# Mutating a minibinder against an Arthrobacter MAM domain-containing protein

The target was a MAM domain-containing protein from Arthrobacter.

Target sequence: MASTTAHTGTGSALLGLASGTEPLGDSSLSQTITIPATGTTTLSFWYQPHSQEDPCTGNACPYDWMEAQVRTTTGTTLGSLFKLCNNNGTWTQLTADLTAYKGQTITLWYNVHLDGSSPADDTWMYLDDITLTNR

Starting minibinder: QHYTEAEILERAEARFRELLGERAADDPELKRQFLGAYRVAARSAQASDLPLKVEFRDPDYGGEYPLLTNQ

Here is the predicted structure of the unmutated complex.
Amino acid sequence: MASTTAHTGTGSALLGLASGTEPLGDSSLSQTITIPATGTTTLSFWYQPHSQEDPCTGNACPYDWMEAQVRTTTGTTLGSLFKLCNNNGTWTQLTADLTAYKGQTITLWYNVHLDGSSPADDTWMYLDDITLTNR
Amino acid sequence: QHYTEAEILERAEARFRELLGERAADDPELKRQFLGAYRVAARSAQASDLPLKVEFRDPDYGGEYPLLTNQ
């Protein structure tokens, strides 16, 4: 049950809660960066989403969810990279072109939102292999 | 100033003990979750041409756990 993905890379980050009573709140990792004024800046990361139940309602995520956003340094959302509430349990790569933010300092925000529901339907996400390149 | 992964993890472990106490430091799962976020961030800084500042927040730990910038 514990993070078997920690054995495959020894480097994955775990956000959210894989067992126990679900708290209310956000479990997040953020990285604040200044995008170069020239070149093409590309973000790449891998994520593995998990939920004990499918917390979606159609296309909506009204309960728990997993997400990544580009934000200002004060926490205002500039863009959504993904938002999921399904539970496919597979490593997925996301790439994003961040060149539109050139010359700006931004925060990359990776999050699992837990609604503290009962019965518990734990939601968690592994993150790994986050890279930022400028060419 | 750039920090290696080992240097970042050493600081993160010291921070873990400071925030969560010596008793929590013997909980390997809690420690692994805490350190995993910093490990991923350290590897990102090493693989990237960009300076990074990393913060970790977890509701079970009661707050934000900022990491030193890799500038």

Every structure and effect described here was computed by a prediction model, not measured.

## 1. E55R

Predicted binding to the target after E55R, in the binder's strand, improved greatly. Arg55 kept the backbone hydrogen bond that Glu55 had made with target Ser30. The gains came in the binder's second helix, where Arg39 formed hydrogen bonds to the backbone of target Thr8 and Gly11, and Arg43 formed a salt bridge with target Asp129.

Trading a negative charge for a positive one may have suited a surface bearing several aspartates, although Arg55 itself gained no contact. This mutant became the best design so far.

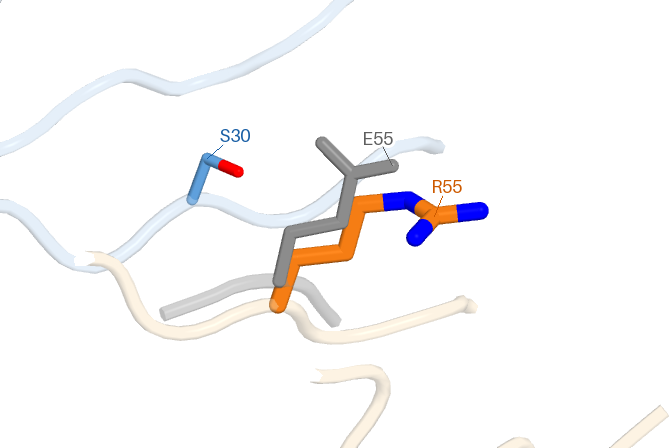
E55R beside target Ser30, with the old side chain in gray, the new one in orange and target residues in blue. Dashes in these pictures mark polar contacts in a single prediction; the text follows the consensus of the predictions, so the two can differ.

## 2. P51G

Looking at P51G, in the loop before the binder's strand, the predicted binding verdict was strongly unfavorable. Pro51 had only grazed target Thr32, Ile33 and Thr34, yet the mutant could not be placed reliably on the target. Proline restricts the backbone and glycine frees it, so the loop may have lost a stiffness that positioned the strand. Pro51 was retained.

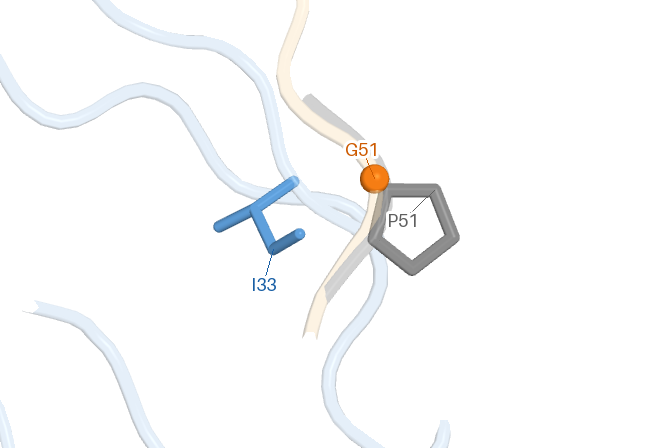
P51G shown with target Ile33.

## 3. R32N

Modelled engagement of the target by the R32N mutant, altered in the second helix, waned sharply. Arg32 had brushed target Leu14, whereas Asn32 brushed target Met1 and Ala2. Binder Leu52 gained packing against target Ile33, but the Arg39 and Arg43 bonds that had arrived with E55R disappeared. Removing a long, positive side chain may have shifted how the helix sat. The mutation was dropped.

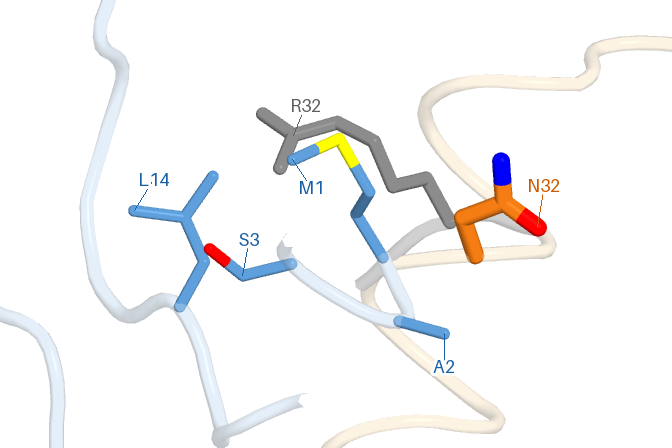
R32N shown with target Met1, Ala2, Ser3 and Leu14.

## 4. F56Y

With F56Y, in the strand, expected binding stayed about where it was. Phe56 had lightly touched target Ser28 and Leu29, and Tyr56 lay just as loosely against target Leu15 and Ser28. Binder Gln33 lost a hydrogen bond to the backbone of target Leu14. The added hydroxyl found no steady partner and apparently offered little, so the design kept Phe56.

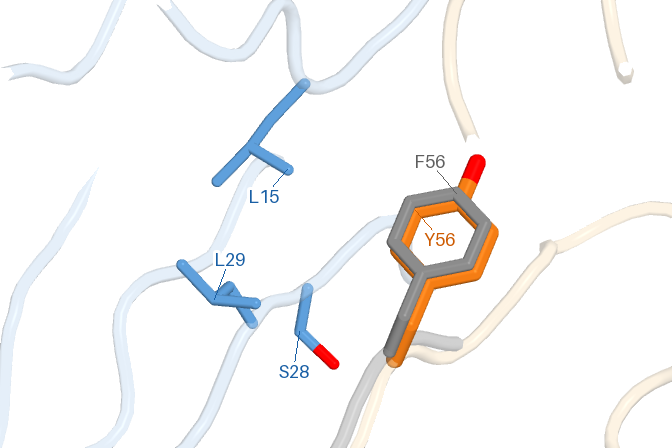
F56Y shown with target Leu15, Ser28 and Leu29.

## 5. E5L

Predicted binding after E5L, in the binder's first helix, was greatly reduced. Glu5 had made only glancing contact with target Thr10, but the leucine mutant had no dependable binding position. So faint a contact did not explain so large an effect. The mutation was set aside.

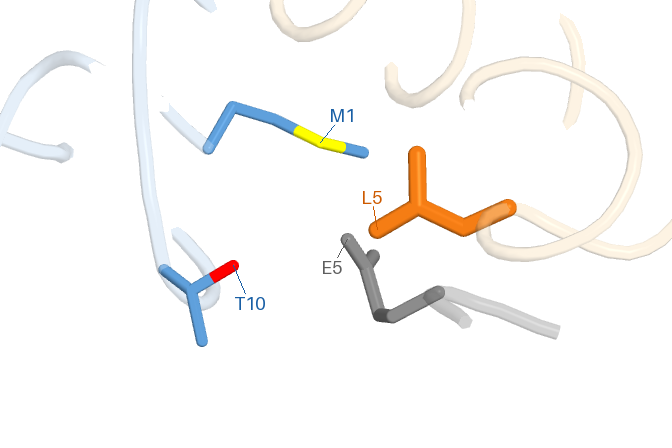
E5L shown with target Met1 and Thr10, with the mutant superimposed on the earlier design's pose.

## 6. K53H

For K53H, in the strand, the computed binding verdict was neutral. His53 made the same backbone hydrogen bond with target Thr32 as Lys53 had. Strands pair through their main chains, which probably explained why a ring could replace a flexible, charged side chain here. The best design so far kept Lys53.

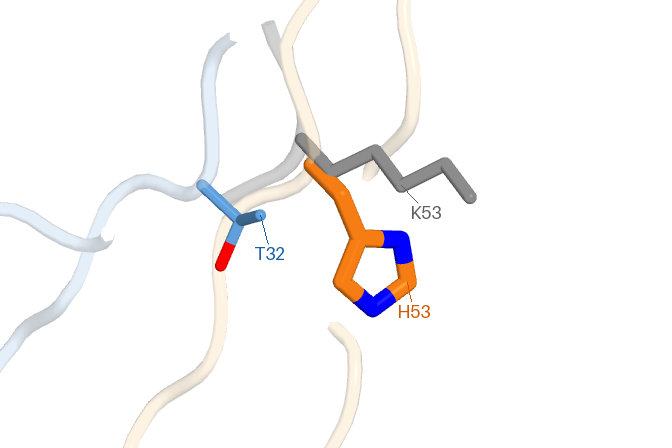
K53H shown with target Thr32.

## 7. S44N

Predicted engagement of the target by the S44N mutant, changed in the second helix, waned. Ser44 had hydrogen-bonded to target Gln31 and the backbone of target Ile130 while also packing against Ile130. Asn44 kept only the packing.

Binder Arg39 lost its hold on target Thr8 and Gly11. New hydrogen bonds from binder Arg43 to the target Gly11 backbone, and from binder Arg55 to target Thr32, evidently did not compensate. Asparagine was probably too long to reproduce the geometry of serine's hydroxyl, and Ser44 stayed.

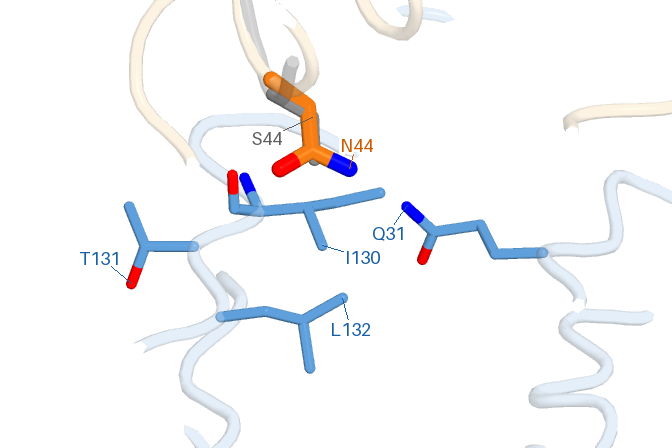
S44N shown with target Gln31, Ile130, Thr131 and Leu132.

## 8. I8D

With I8D, in the first helix, modelled binding held roughly steady. Neither Ile8 nor Asp8 made lasting contact with the target, which may be why so drastic a chemical change mattered so little. Binder Arg43 gained a hydrogen bond to target Thr8, while binder Arg39 lost its bond to that residue's backbone. The mutation was not carried forward.

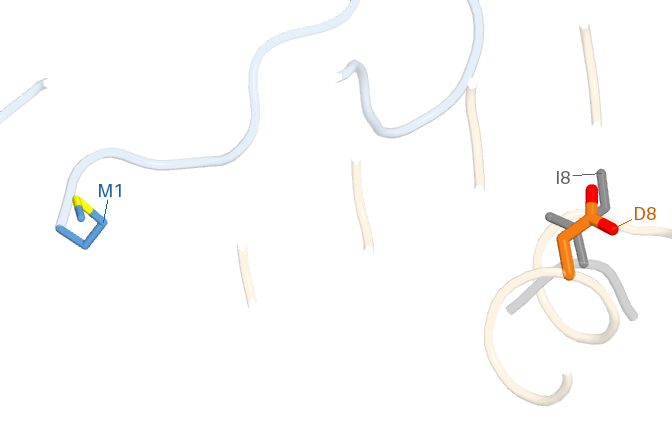
I8D shown with target Met1.

## 9. R57Q

After R57Q, in the strand, predicted binding fell steeply. Arg57 had paired its backbone with target Ser28 and also hydrogen-bonded to the backbone of target Asp26. With Gln57, no convincing complex emerged. Glutamine can donate hydrogen bonds, but it is shorter and uncharged, so arginine's reach or charge may have been needed. Arg57 was kept.

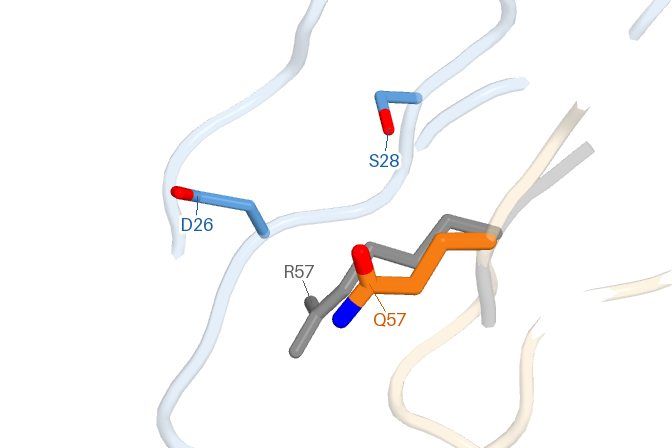
R57Q shown with target Asp26 and Ser28.

## 10. P59A

Looking at P59A, in the loop after the strand, the predicted binding verdict was favorable. Pro59 had packed against target Pro23, Gly25, Asp26 and Ser27. Ala59 gave up Pro23, kept the rest and added a backbone hydrogen bond with target Asp26. Unlike proline, alanine has a backbone NH to donate, which plausibly let the strand pairing extend.

Elsewhere, binder Arg39 gained packing on target Thr10 and binder Arg43 gained a hydrogen bond to target Thr8, while binder Leu50 left target Leu132. This mutant, carrying E55R and P59A, became the best design so far.

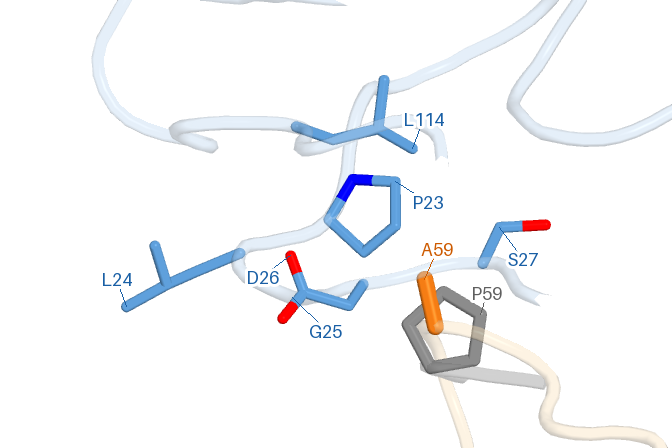
P59A shown with target Pro23, Leu24, Gly25, Asp26, Ser27 and Leu114.

## 11. L35I

Computed engagement of the target by the L35I mutant, altered in the second helix, persisted essentially unchanged. Leu35 had skimmed target Met1 and Ala2, and Ile35 had no steady contact. Binder Arg43 also lost its hydrogen bond to target Thr8. These contacts seemed to contribute little, and the design kept Leu35.

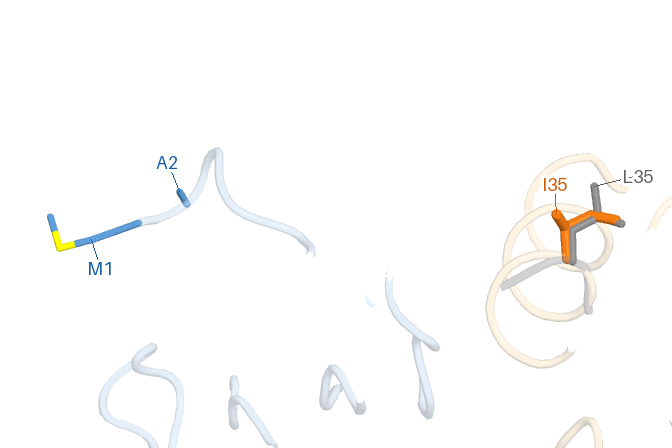
L35I shown with target Met1 and Ala2.

## 12. R43K

With R43K, also in the second helix, expected binding stayed about the same. Like Arg43, Lys43 formed salt bridges with target Asp128 and Asp129 and hydrogen-bonded to target Thr8, and it added a bond to the Thr8 backbone. Binder Arg39 lost its packing on target Thr10 and its bond to the target Gly11 backbone. Either positive side chain appeared to satisfy this acidic patch. Arg43 remained.

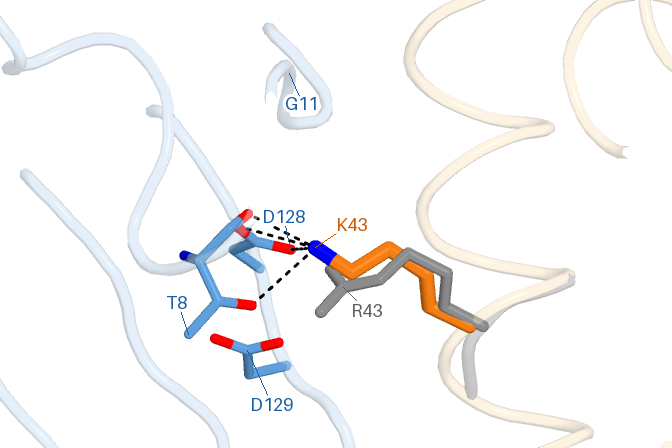
R43K shown with target Thr8, Gly11, Asp128 and Asp129.

## 13. F56W

Predicted binding to the target after F56W, in the strand, improved. In the best design so far, Phe56 had only brushed target Ser28, whereas Trp56 packed against target Leu29. The larger indole ring probably reached a hydrophobic surface that neither phenylalanine nor tyrosine had covered well.

The gain came despite lost hydrogen bonds from binder Gln33 to the target Leu14 backbone and from binder Arg43 to target Thr8. F56W joined E55R and P59A in the best design so far.

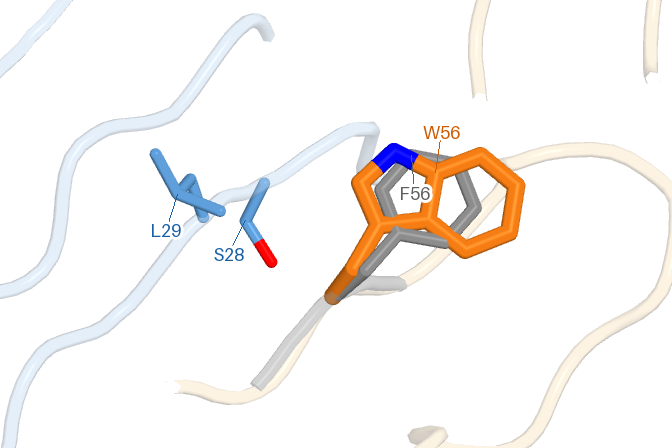
F56W shown with target Ser28 and Leu29.

## 14. S48N

For S48N, in the loop after the second helix, the modelled binding verdict was strongly unfavorable. Asn48 preserved the serine's packing and hydrogen bond to the backbone of target Leu132, and added packing on target Thr131. However, neighboring binder Asp49 lost its backbone pairing with Leu132 and its packing on target Thr133. Binder Arg43 also lost a bond to the target Thr8 backbone. The bulkier side chain may have pushed the loop out of position, and Ser48 was retained.

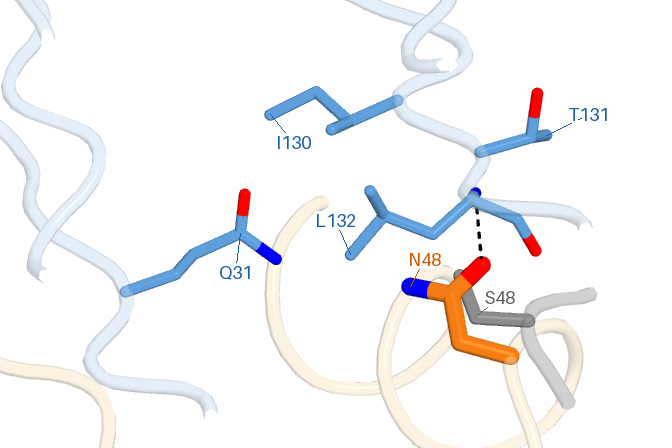
S48N shown with target Gln31, Ile130, Thr131 and Leu132.

## 15. R57M

Predicted engagement of the target by the R57M mutant, changed in the strand, waned greatly. Met57 kept the backbone pairing with target Ser28 but lost the arginine's hydrogen bond and packing at target Asp26. Binder Arg39 no longer packed on target Gly11, and binder Arg43 lost its bonds to target Asp128 and the Thr8 backbone. Methionine is long and flexible but lacks a charged, hydrogen-donating tip, so length alone seemed insufficient. The mutation was discarded.

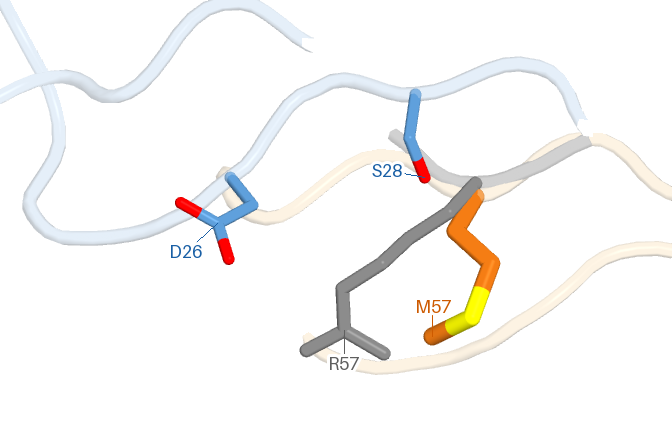
R57M shown with target Asp26 and Ser28.

## 16. R57F

With R57F, at the same strand position, computed binding went far down. Phe57 likewise kept the pairing with target Ser28 and lost contact with target Asp26. Binder Leu50 and Leu52 gained packing on target Asn134 and Ile33, respectively, but binder Arg43 lost its salt bridges to target Asp128 and Asp129 and its bond to the Thr8 backbone.

Polar, aliphatic and aromatic replacements had all fared poorly, suggesting a need for arginine's charge or hydrogen-bonding geometry. Arg57 stayed.

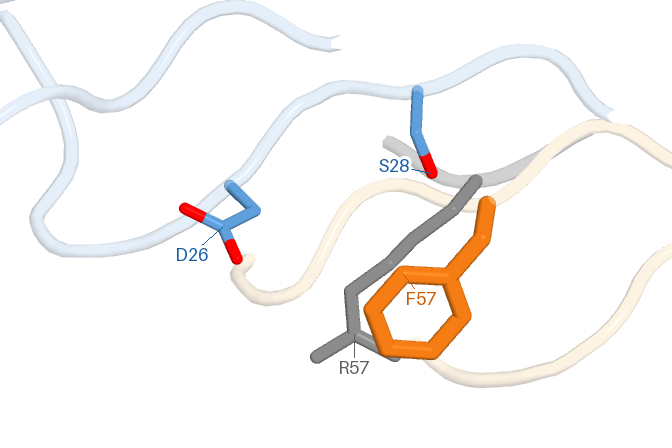
R57F shown with target Asp26 and Ser28.

## The final design

The best design overall combined E55R, F56W and P59A. It was predicted to bind far better than the starting design, with a confidently modelled interface.

Final sequence: QHYTEAEILERAEARFRELLGERAADDPELKRQFLGAYRVAARSAQASDLPLKVRWRDADYGGEYPLLTNQ

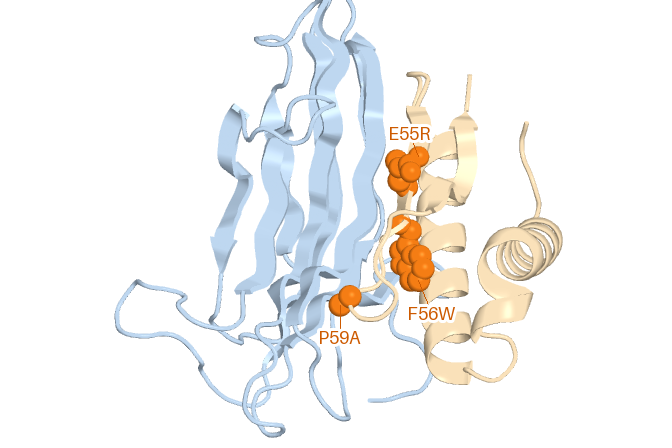
The whole final complex, with the target in pale blue, the binder in pale orange and the side chains that differ from the start as orange spheres.

## What this target wants from a binder

The predictions favored a binder strand paired with the target's, with binder residues 53, 55, 57 and 59 bonding through their backbones to target Thr32, Ser30, Ser28 and Asp26. Position 53 accepted lysine or histidine, while 55 preferred arginine to glutamate. They also favored tryptophan at 56 against target Leu29, arginine at 57 reaching target Asp26, and alanine at 59 with its free backbone NH.

On the second helix, the favored arrangement had Val40 packed against target Ser12, Ala13, Asp128 and Ile130, with arginine or lysine at 43 facing target Asp128 and Asp129. Small serines suited position 44, beside target Gln31 and Ile130, and position 48, beside target Leu132.

The predictions argued against asparagine in place of those serines, uncharged replacements at 57 and glycine at 51. They also disfavored R32N and E5L, a reason for caution even where a binder residue hardly meets the target.